# Designing a Minibinder for a Bacterial Polymerase Beta Domain

A leucine on one of the target's helices marked this binding site, a hydrophobic side chain on a surface otherwise rich in acidic residues. The target was a bacterial DNA polymerase beta domain protein region, and the binder was a helical miniprotein of 85 residues. All structures and binding outcomes here were computed, not measured.

Target sequence: MKTPLALPIKIPIVKLKDFCQRNEIDKLSLFGSVLREDFTPESDVDLLVEFAKGKTPGLAIVDLQDELSQMLGREVDLRTPAELSHFFRERVLSEAVIIYAKN

Starting binder: MSFFRRLRSISERERELIEESYEDSRVIKEYLLFDGGEDERTLERFFKRLDRYYLRALREGSERYYFRFFREYERLLRAYEERRR

Computed backbone of the complex, before any changes:
Amino acid sequence: MKTPLALPIKIPIVKLKDFCQRNEIDKLSLFGSVLREDFTPESDVDLLVEFAKGKTPGLAIVDLQDELSQMLGREVDLRTPAELSHFFRERVLSEAVIIYAKN
Amino acid sequence: MSFFRRLRSISERERELIEESYEDSRVIKEYLLFDGGEDERTLERFFKRLDRYYLRALREGSERYYFRFFREYERLLRAYEERRR
Repeated sequence: MKTPLALPIKIPIVKLKDFCQRNEIDKLSLFGSVLREDFTPESDVDLLVEFAKGKTPGLAIVDLQDELSQMLGREVDLRTPAELSHFFRERVLSEAVIIYAKN
Repeated sequence: MSFFRRLRSISERERELIEESYEDSRVIKEYLLFDGGEDERTLERFFKRLDRYYLRALREGSERYYFRFFREYERLLRAYEERRR
């Protein structure tokens, strides 16, 4: 089990698991400033989401983003790998910290 | 002053860009609704968020809301390109 070390936010693991299962998410990871020392109380939480094949919701992803924001108590920016700039995609994928993975 | 770093106000060029992009977003919305087959309630919720970011960026000059607007605007453009095919 990966232990998220020194994260500046609290992750409600049970709620997060239920959310990911309901929305056919294979993997959810933290990336961006939440992993660095420049994270502030006003910072967005950047989440990388990988959906089960064929289950990417298109623009309806905004509903998932809103629900996660409510769950975490701050603005969430929810991105798929395809939505990452390809200048930074490989680095983001390699540095992301997994907080949920489907068995 | 040590208690916070001041947020920058958006520039004149950034104001012009967000205004142009917002106008384009309305055309894209109509396409997605009437020709692109996007669900109306999904578009309503998406645009409620986009409109809020737009207004906050302009009225407050907020760099934070300017970047939030463009994060969502890019998502809209991707949806447009996918539906056009």

In the starting model, the binder's third helix lay against target Leu59, Ala60, Val62 and Asp63. Its fourth helix reached Gln65 and a charged stretch that included Asp44, Asp77, Arg79 and Glu83. Each design was made from the current lead, the best binder up to that point, and compared with it.

## The hydrophobic patch and its charged border

The mutant E30D+T42L was predicted to preserve binding, so the starting binder remained the lead. Binder position 30 made no steady contact with either side chain, and Leu42 rested on target Leu59 and Ala60 as threonine had. The binder's N-terminus picked up contacts while its Glu38 left Leu59, with no net benefit.

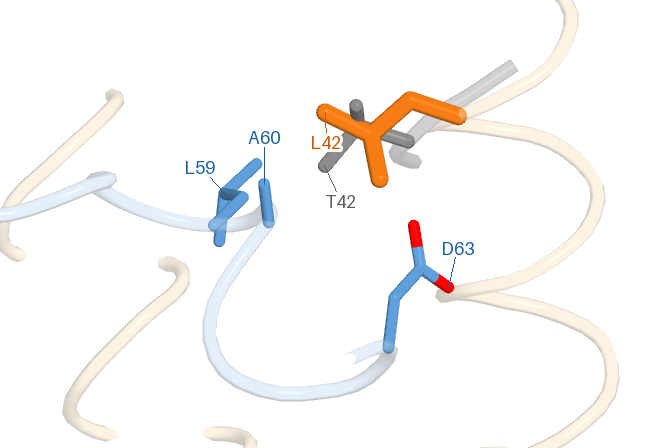
T42L beside target Leu59, Ala60 and Asp63, with the old side chain gray, the new one orange and target residues blue. Throughout, dashed lines are the polar contacts of just the one model drawn; the text counts only contacts that most of the models share.

For R45A+R71E, binding was expected to be weaker than the lead's. Binder Ala45 could not keep the salt bridge to target Asp63. Glu71 paired with target Arg79, but gave up the bridges to Asp44 and Asp77 and put a negative charge beside the latter. The binder shifted, and the new ion pair apparently did not repay these losses.

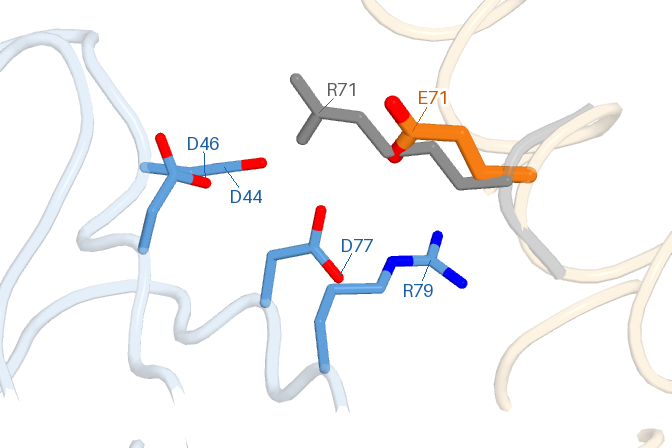
R71E with target Asp44, Asp77 and Arg79.

With T42I+R75Y, the modelled complex was far less stable, and the binder could not be placed reliably. Binder Arg75 had lain against target Leu59 and Ile61, hydrogen-bonded to Gln65 and the Leu78 backbone, and paired with Glu83. Tyrosine cannot reproduce that combination, although the isoleucine may also have contributed.

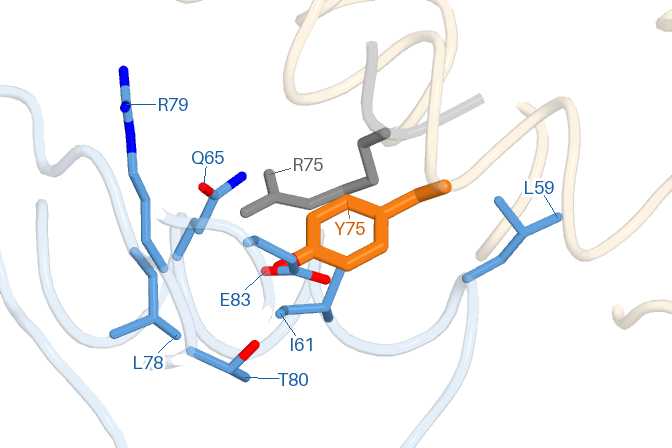
R75Y with target Leu59, Ile61, Leu78 and Glu83.

## The surface around target Val62 and Gln65

F46L+E72L diminished predicted binding. Binder Leu46 still met target Leu59 and Val62, but Leu72 only grazed Val62 and could not make glutamate's hydrogen bond to Gln65. Binder Thr42 and Tyr53 also lost their contacts, suggesting that the two leucines fitted this surface less well.

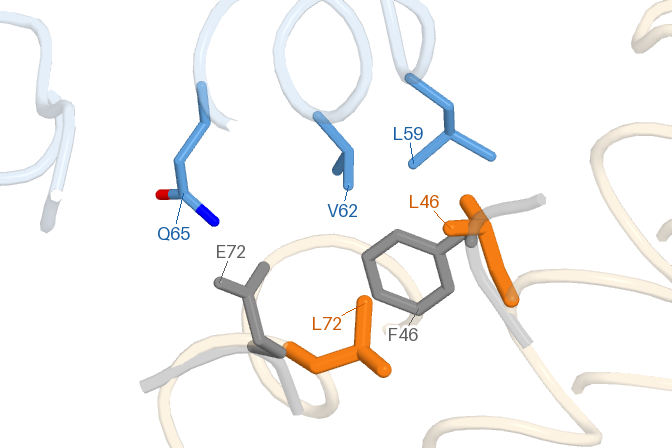
F46L and E72L with target Leu59, Val62 and Gln65.

The S21A+E72F variant was expected to bind more strongly and became the current lead. Binder position 21 stayed out of the interface, whereas Phe72 lay against target Val62 and Gln65. The binder shifted, and its Tyr53 exchanged target Glu75 for Gln65 as a hydrogen-bond partner. A broad ring probably covered this surface better than glutamate or leucine.

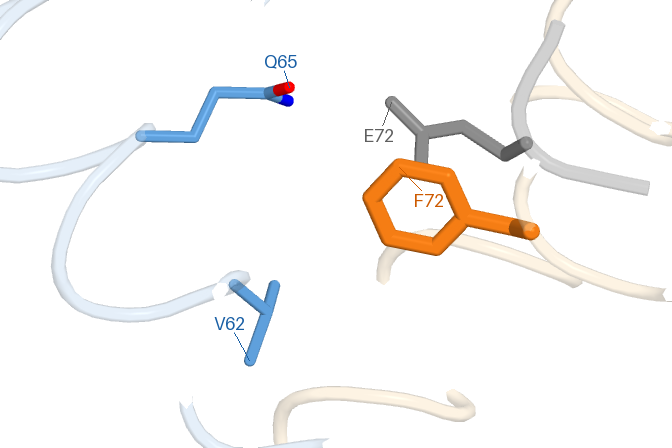
E72F with target Val62 and Gln65.

When the binder acquired L32M+R45M, the modelled complex was about as stable as before, and the lead was kept. Binder Met45 lost the salt bridge to target Asp63, while Met32 made fuller contact with Leu59. The added packing may have offset the lost charge.

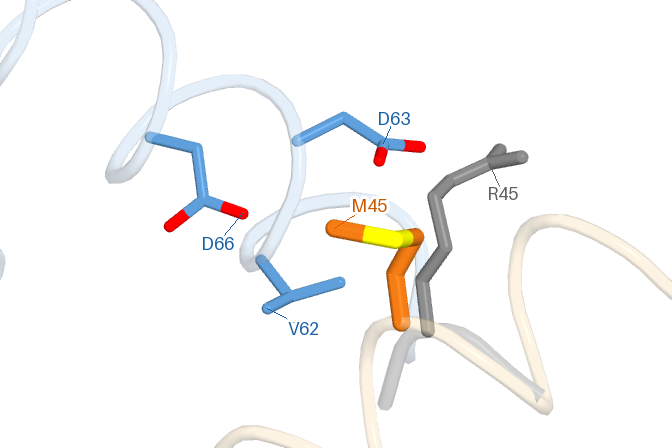
R45M with target Val62, Asp63 and Asp66.

E38Y+F46Y+F72W enhanced predicted binding, and all three substitutions were carried forward. Binder Tyr38, in a loop, lay against target Leu59 and hydrogen-bonded to its backbone. Tyr46 retained Leu59 and Val62, and Trp72 retained Val62 and Gln65. Larger aromatic groups plausibly covered the patch more fully, but their separate contributions were unknown.

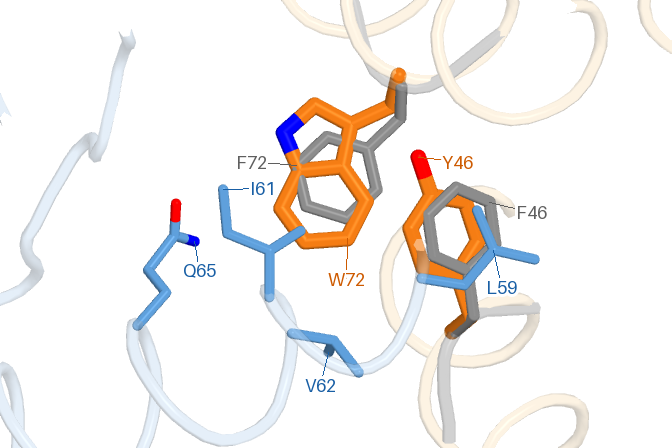
F46Y and F72W with target Leu59, Ile61, Val62 and Gln65.

## Polar contacts around the aromatic residues

For T42Q+Y53L+R71I, expected binding fell far below the lead's. Binder Gln42 kept target Ala60 but lost Leu59, Leu53 could not hydrogen-bond to Gln65, and Ile71 had no charge to offer Asp77. The binder moved, and its Tyr38 lost the backbone hydrogen bond. Both packing and polar pairing had suffered.

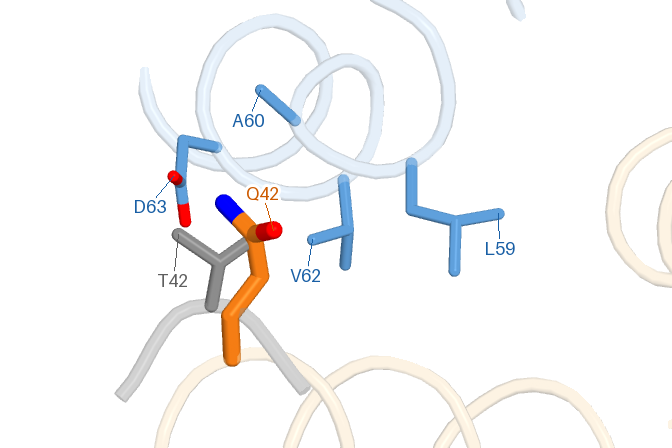
T42Q with target Leu59, Ala60, Val62 and Asp63.

F4E+R52K left the modelled complex about equally stable and was not adopted. Binder position 4 had no steady contact before or after, and Lys52 kept arginine's salt bridge to target Glu75. Either positive side chain seemed to serve there.

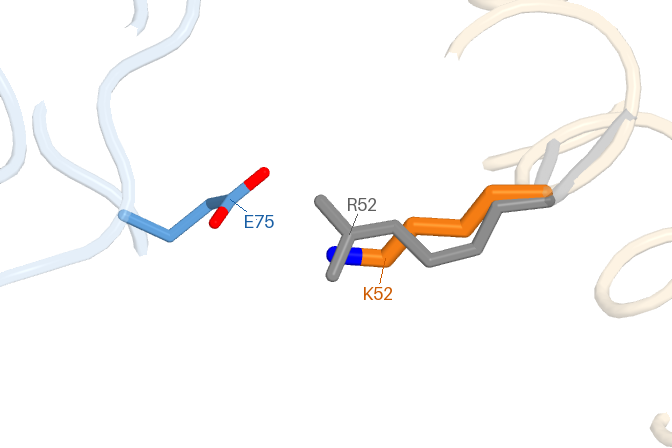
R52K with target Glu75.

The mutant R45E+R78A showed greatly diminished predicted binding, with no dependable arrangement of the two chains. It removed the binder arginines paired with target Asp63 and Glu83. Glu45 would also face an acidic partner, so repulsion may have compounded the loss.

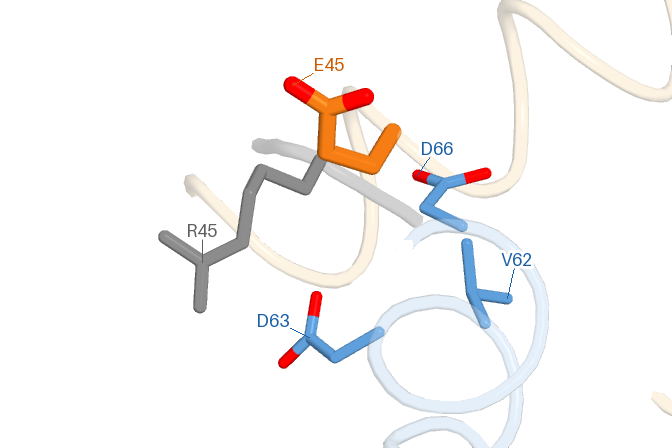
R45E with target Val62, Asp63 and Asp66.

We would expect far weaker binding from F3R+Y46V than from the lead. Binder Arg3 only brushed target Asp38. Val46 still touched Leu59 and Val62, but binder Tyr53 and Trp72 both lost hold of Gln65. The large ring at position 46 may have helped seat its neighbours.

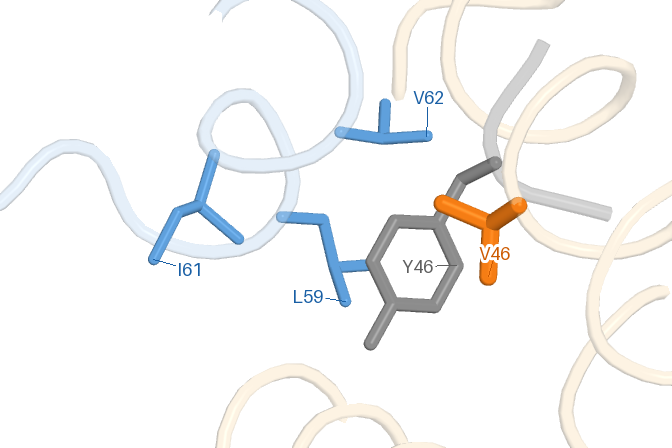
Y46V with target Leu59, Ile61 and Val62.

With Y38D+Y53H+R78Q, the predicted complex became much less stable and its geometry uncertain. The substitutions removed the binder's ring against target Leu59, its hydroxyl at Gln65 and one positive partner for Glu83. Aspartate would be a poor cover for leucine, but no single change could be blamed.

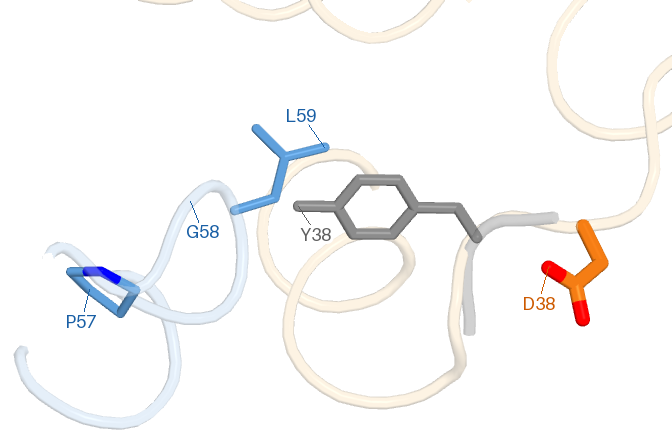
Y38D laid onto the earlier design's pose, near target Pro57, Gly58 and Leu59.

## The fourth helix and the target's acidic residues

Y53I+R68T sharply diminished predicted binding and yielded no trustworthy model. Binder Arg68 had bridged target Asp44, Glu75 and Asp77, a task for which threonine is too short and lacks the charge. Isoleucine also could not replace the hydrogen bond from binder Tyr53 to target Gln65.

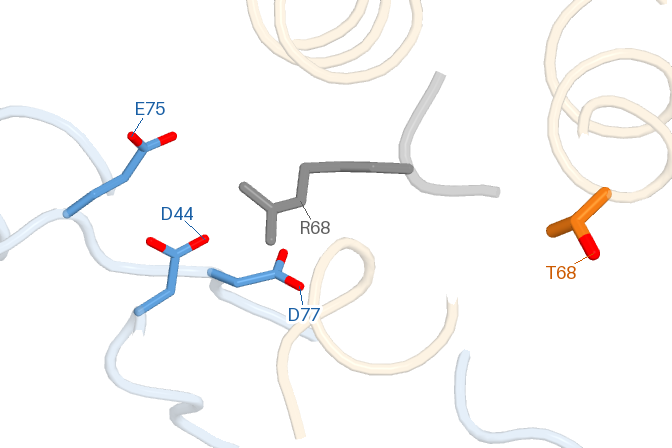
R68T laid onto the earlier design's pose, with target Asp44, Glu75 and Asp77.

The Y65R+R71H variant was expected to bind far more weakly, and its position on the target was unresolved. Binder Tyr65 had scarcely touched the target, whereas Arg71 had paired with Asp77. Shorter, mostly neutral histidine would probably lose that bridge, though an effect of Arg65 could not be excluded.

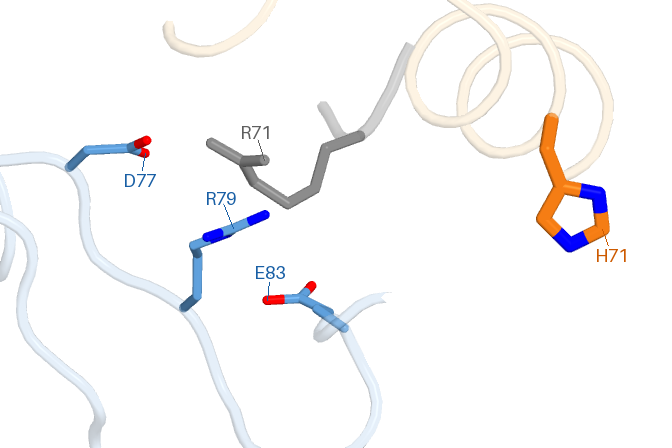
R71H laid onto the earlier design's pose, with target Asp77, Arg79 and Glu83.

Once the binder acquired R75P+R78N, the complex was predicted to be much less stable, and no convincing binding mode emerged. Both arginines had formed salt bridges with target Glu83, and Arg75 had also engaged Ile61 and the Leu78 backbone. Proline might additionally have distorted the fourth helix.

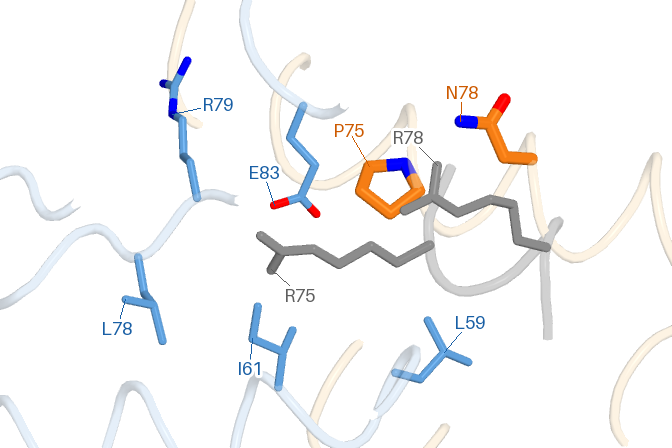
R75P and R78N with target Ile61, Leu78 and Glu83.

T42L+R64K enhanced predicted binding and became the current lead. Binder Lys64 formed a salt bridge with target Asp44, where arginine had lacked a steady partner. Leu42 kept the contacts with Leu59 and Ala60, while binder Tyr38 lost its backbone hydrogen bond. The earlier neutral design containing T42L hinted that lysine helped, but the surrounding residues had since changed.

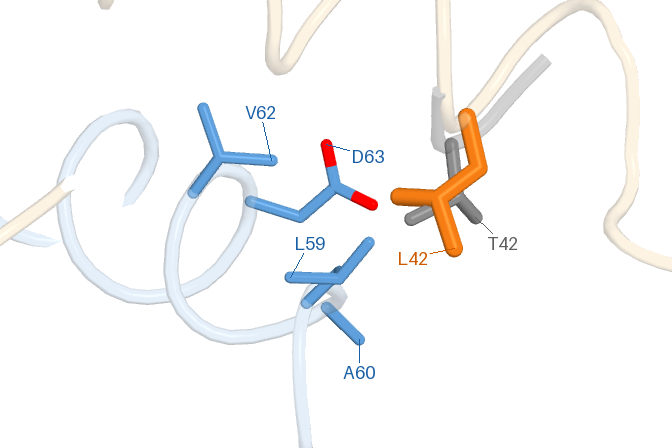
T42L with target Leu59, Ala60, Val62 and Asp63.

## Salt bridges beside the target helix

For R49Q+R71N+W72D, expected binding was far weaker than the lead's. Binder Gln49 and Asn71 still touched the target but lost the salt bridges to Asp66 and Asp77. Asp72 paired with target Arg79, abandoning the packing on Val62 and Gln65. Again, an acid aimed at Arg79 did not appear to compensate for the losses.

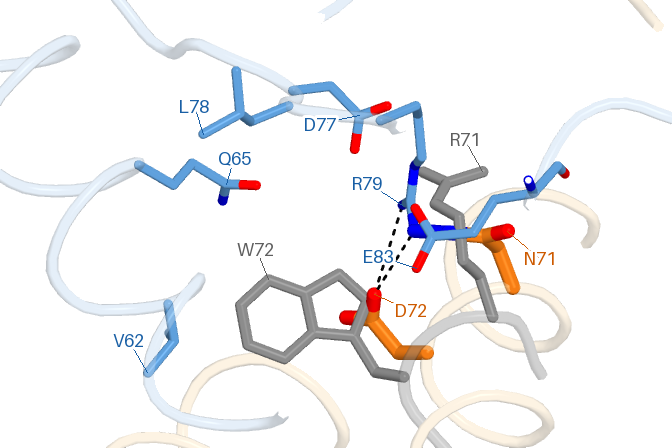
R71N and W72D with target Val62, Gln65, Asp77 and Arg79.

R45Q+Y46M made the modelled complex much less stable. Binder Gln45 lost target Asp63, although binder Arg41 took over that bridge. Met46 kept Leu59 but lost Val62, and binder Tyr53 let go of Gln65. As with valine, this suggested that an aromatic ring at position 46 supported the nearby contacts.

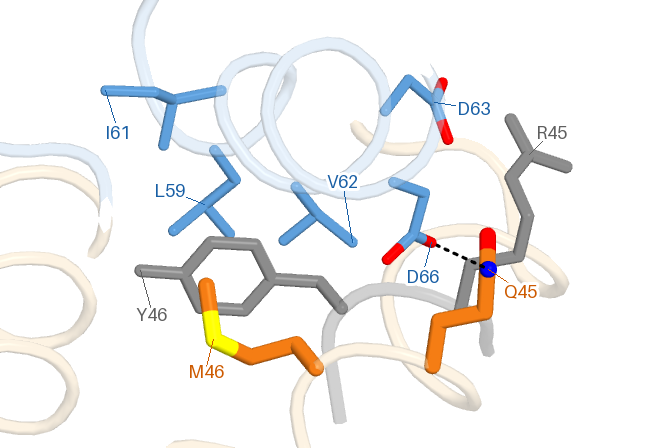
Y46M and R45Q with target Leu59, Val62 and Asp63.

The mutant L32F+R45V had diminished predicted binding and was set aside. Binder Phe32 packed against target Leu59 and Val45 against Val62. Binder Arg41 again took up Asp63, but Arg68 lost its bridge to target Glu75. The contacts did not clearly explain why this pair fared worse than the two methionines.

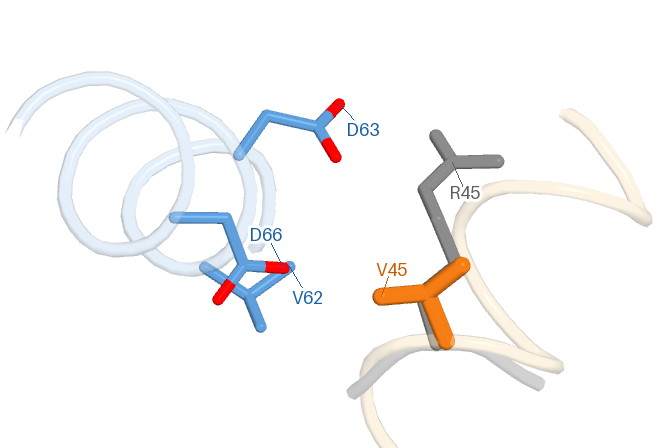
R45V with target Val62, Asp63 and Asp66.

## What the target favored

The best design carried S21A+E38Y+T42L+F46Y+R64K+E72W. It was predicted to bind far more strongly than the starting binder, with a confidently modelled interface.

Final binder: MSFFRRLRSISERERELIEEAYEDSRVIKEYLLFDGGYDERLLERYFKRLDRYYLRALREGSEKYYFRFFRWYERLLRAYEERRR

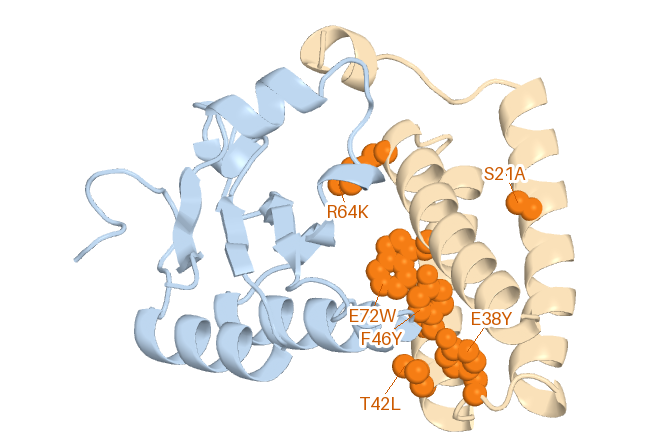
The whole final complex, with the target pale blue, the binder pale orange and side chains that differ from the start as orange spheres.

The predictions favored a hydrophobic cover over target Leu59, Ala60 and Val62. It came from aromatic residues at binder positions 38, 46 and 72, supported by Leu42, Leu76 and Ala79, while binder Tyr53 supplied a hydrogen bond to target Gln65.

Around that cover, they favored long, positive side chains. Binder Arg45 and Arg49 met target Asp63 and Asp66, binder Lys64, Arg68 and Arg71 served the cluster of Asp44, Glu75 and Asp77, and binder Arg75 joined packing on Ile61 to polar contacts with the Leu78 backbone and Glu83. Every design that replaced binder Arg78, near Glu83, also fared poorly.

Because substitutions came in groups, these preferences were inferences. The predictions argued against non-aromatic residues at binder position 46, acids facing the target's acids, and short or neutral replacements for the arginines at positions 68, 71 and 75. They also gave no support to trading established contacts for a salt bridge with target Arg79.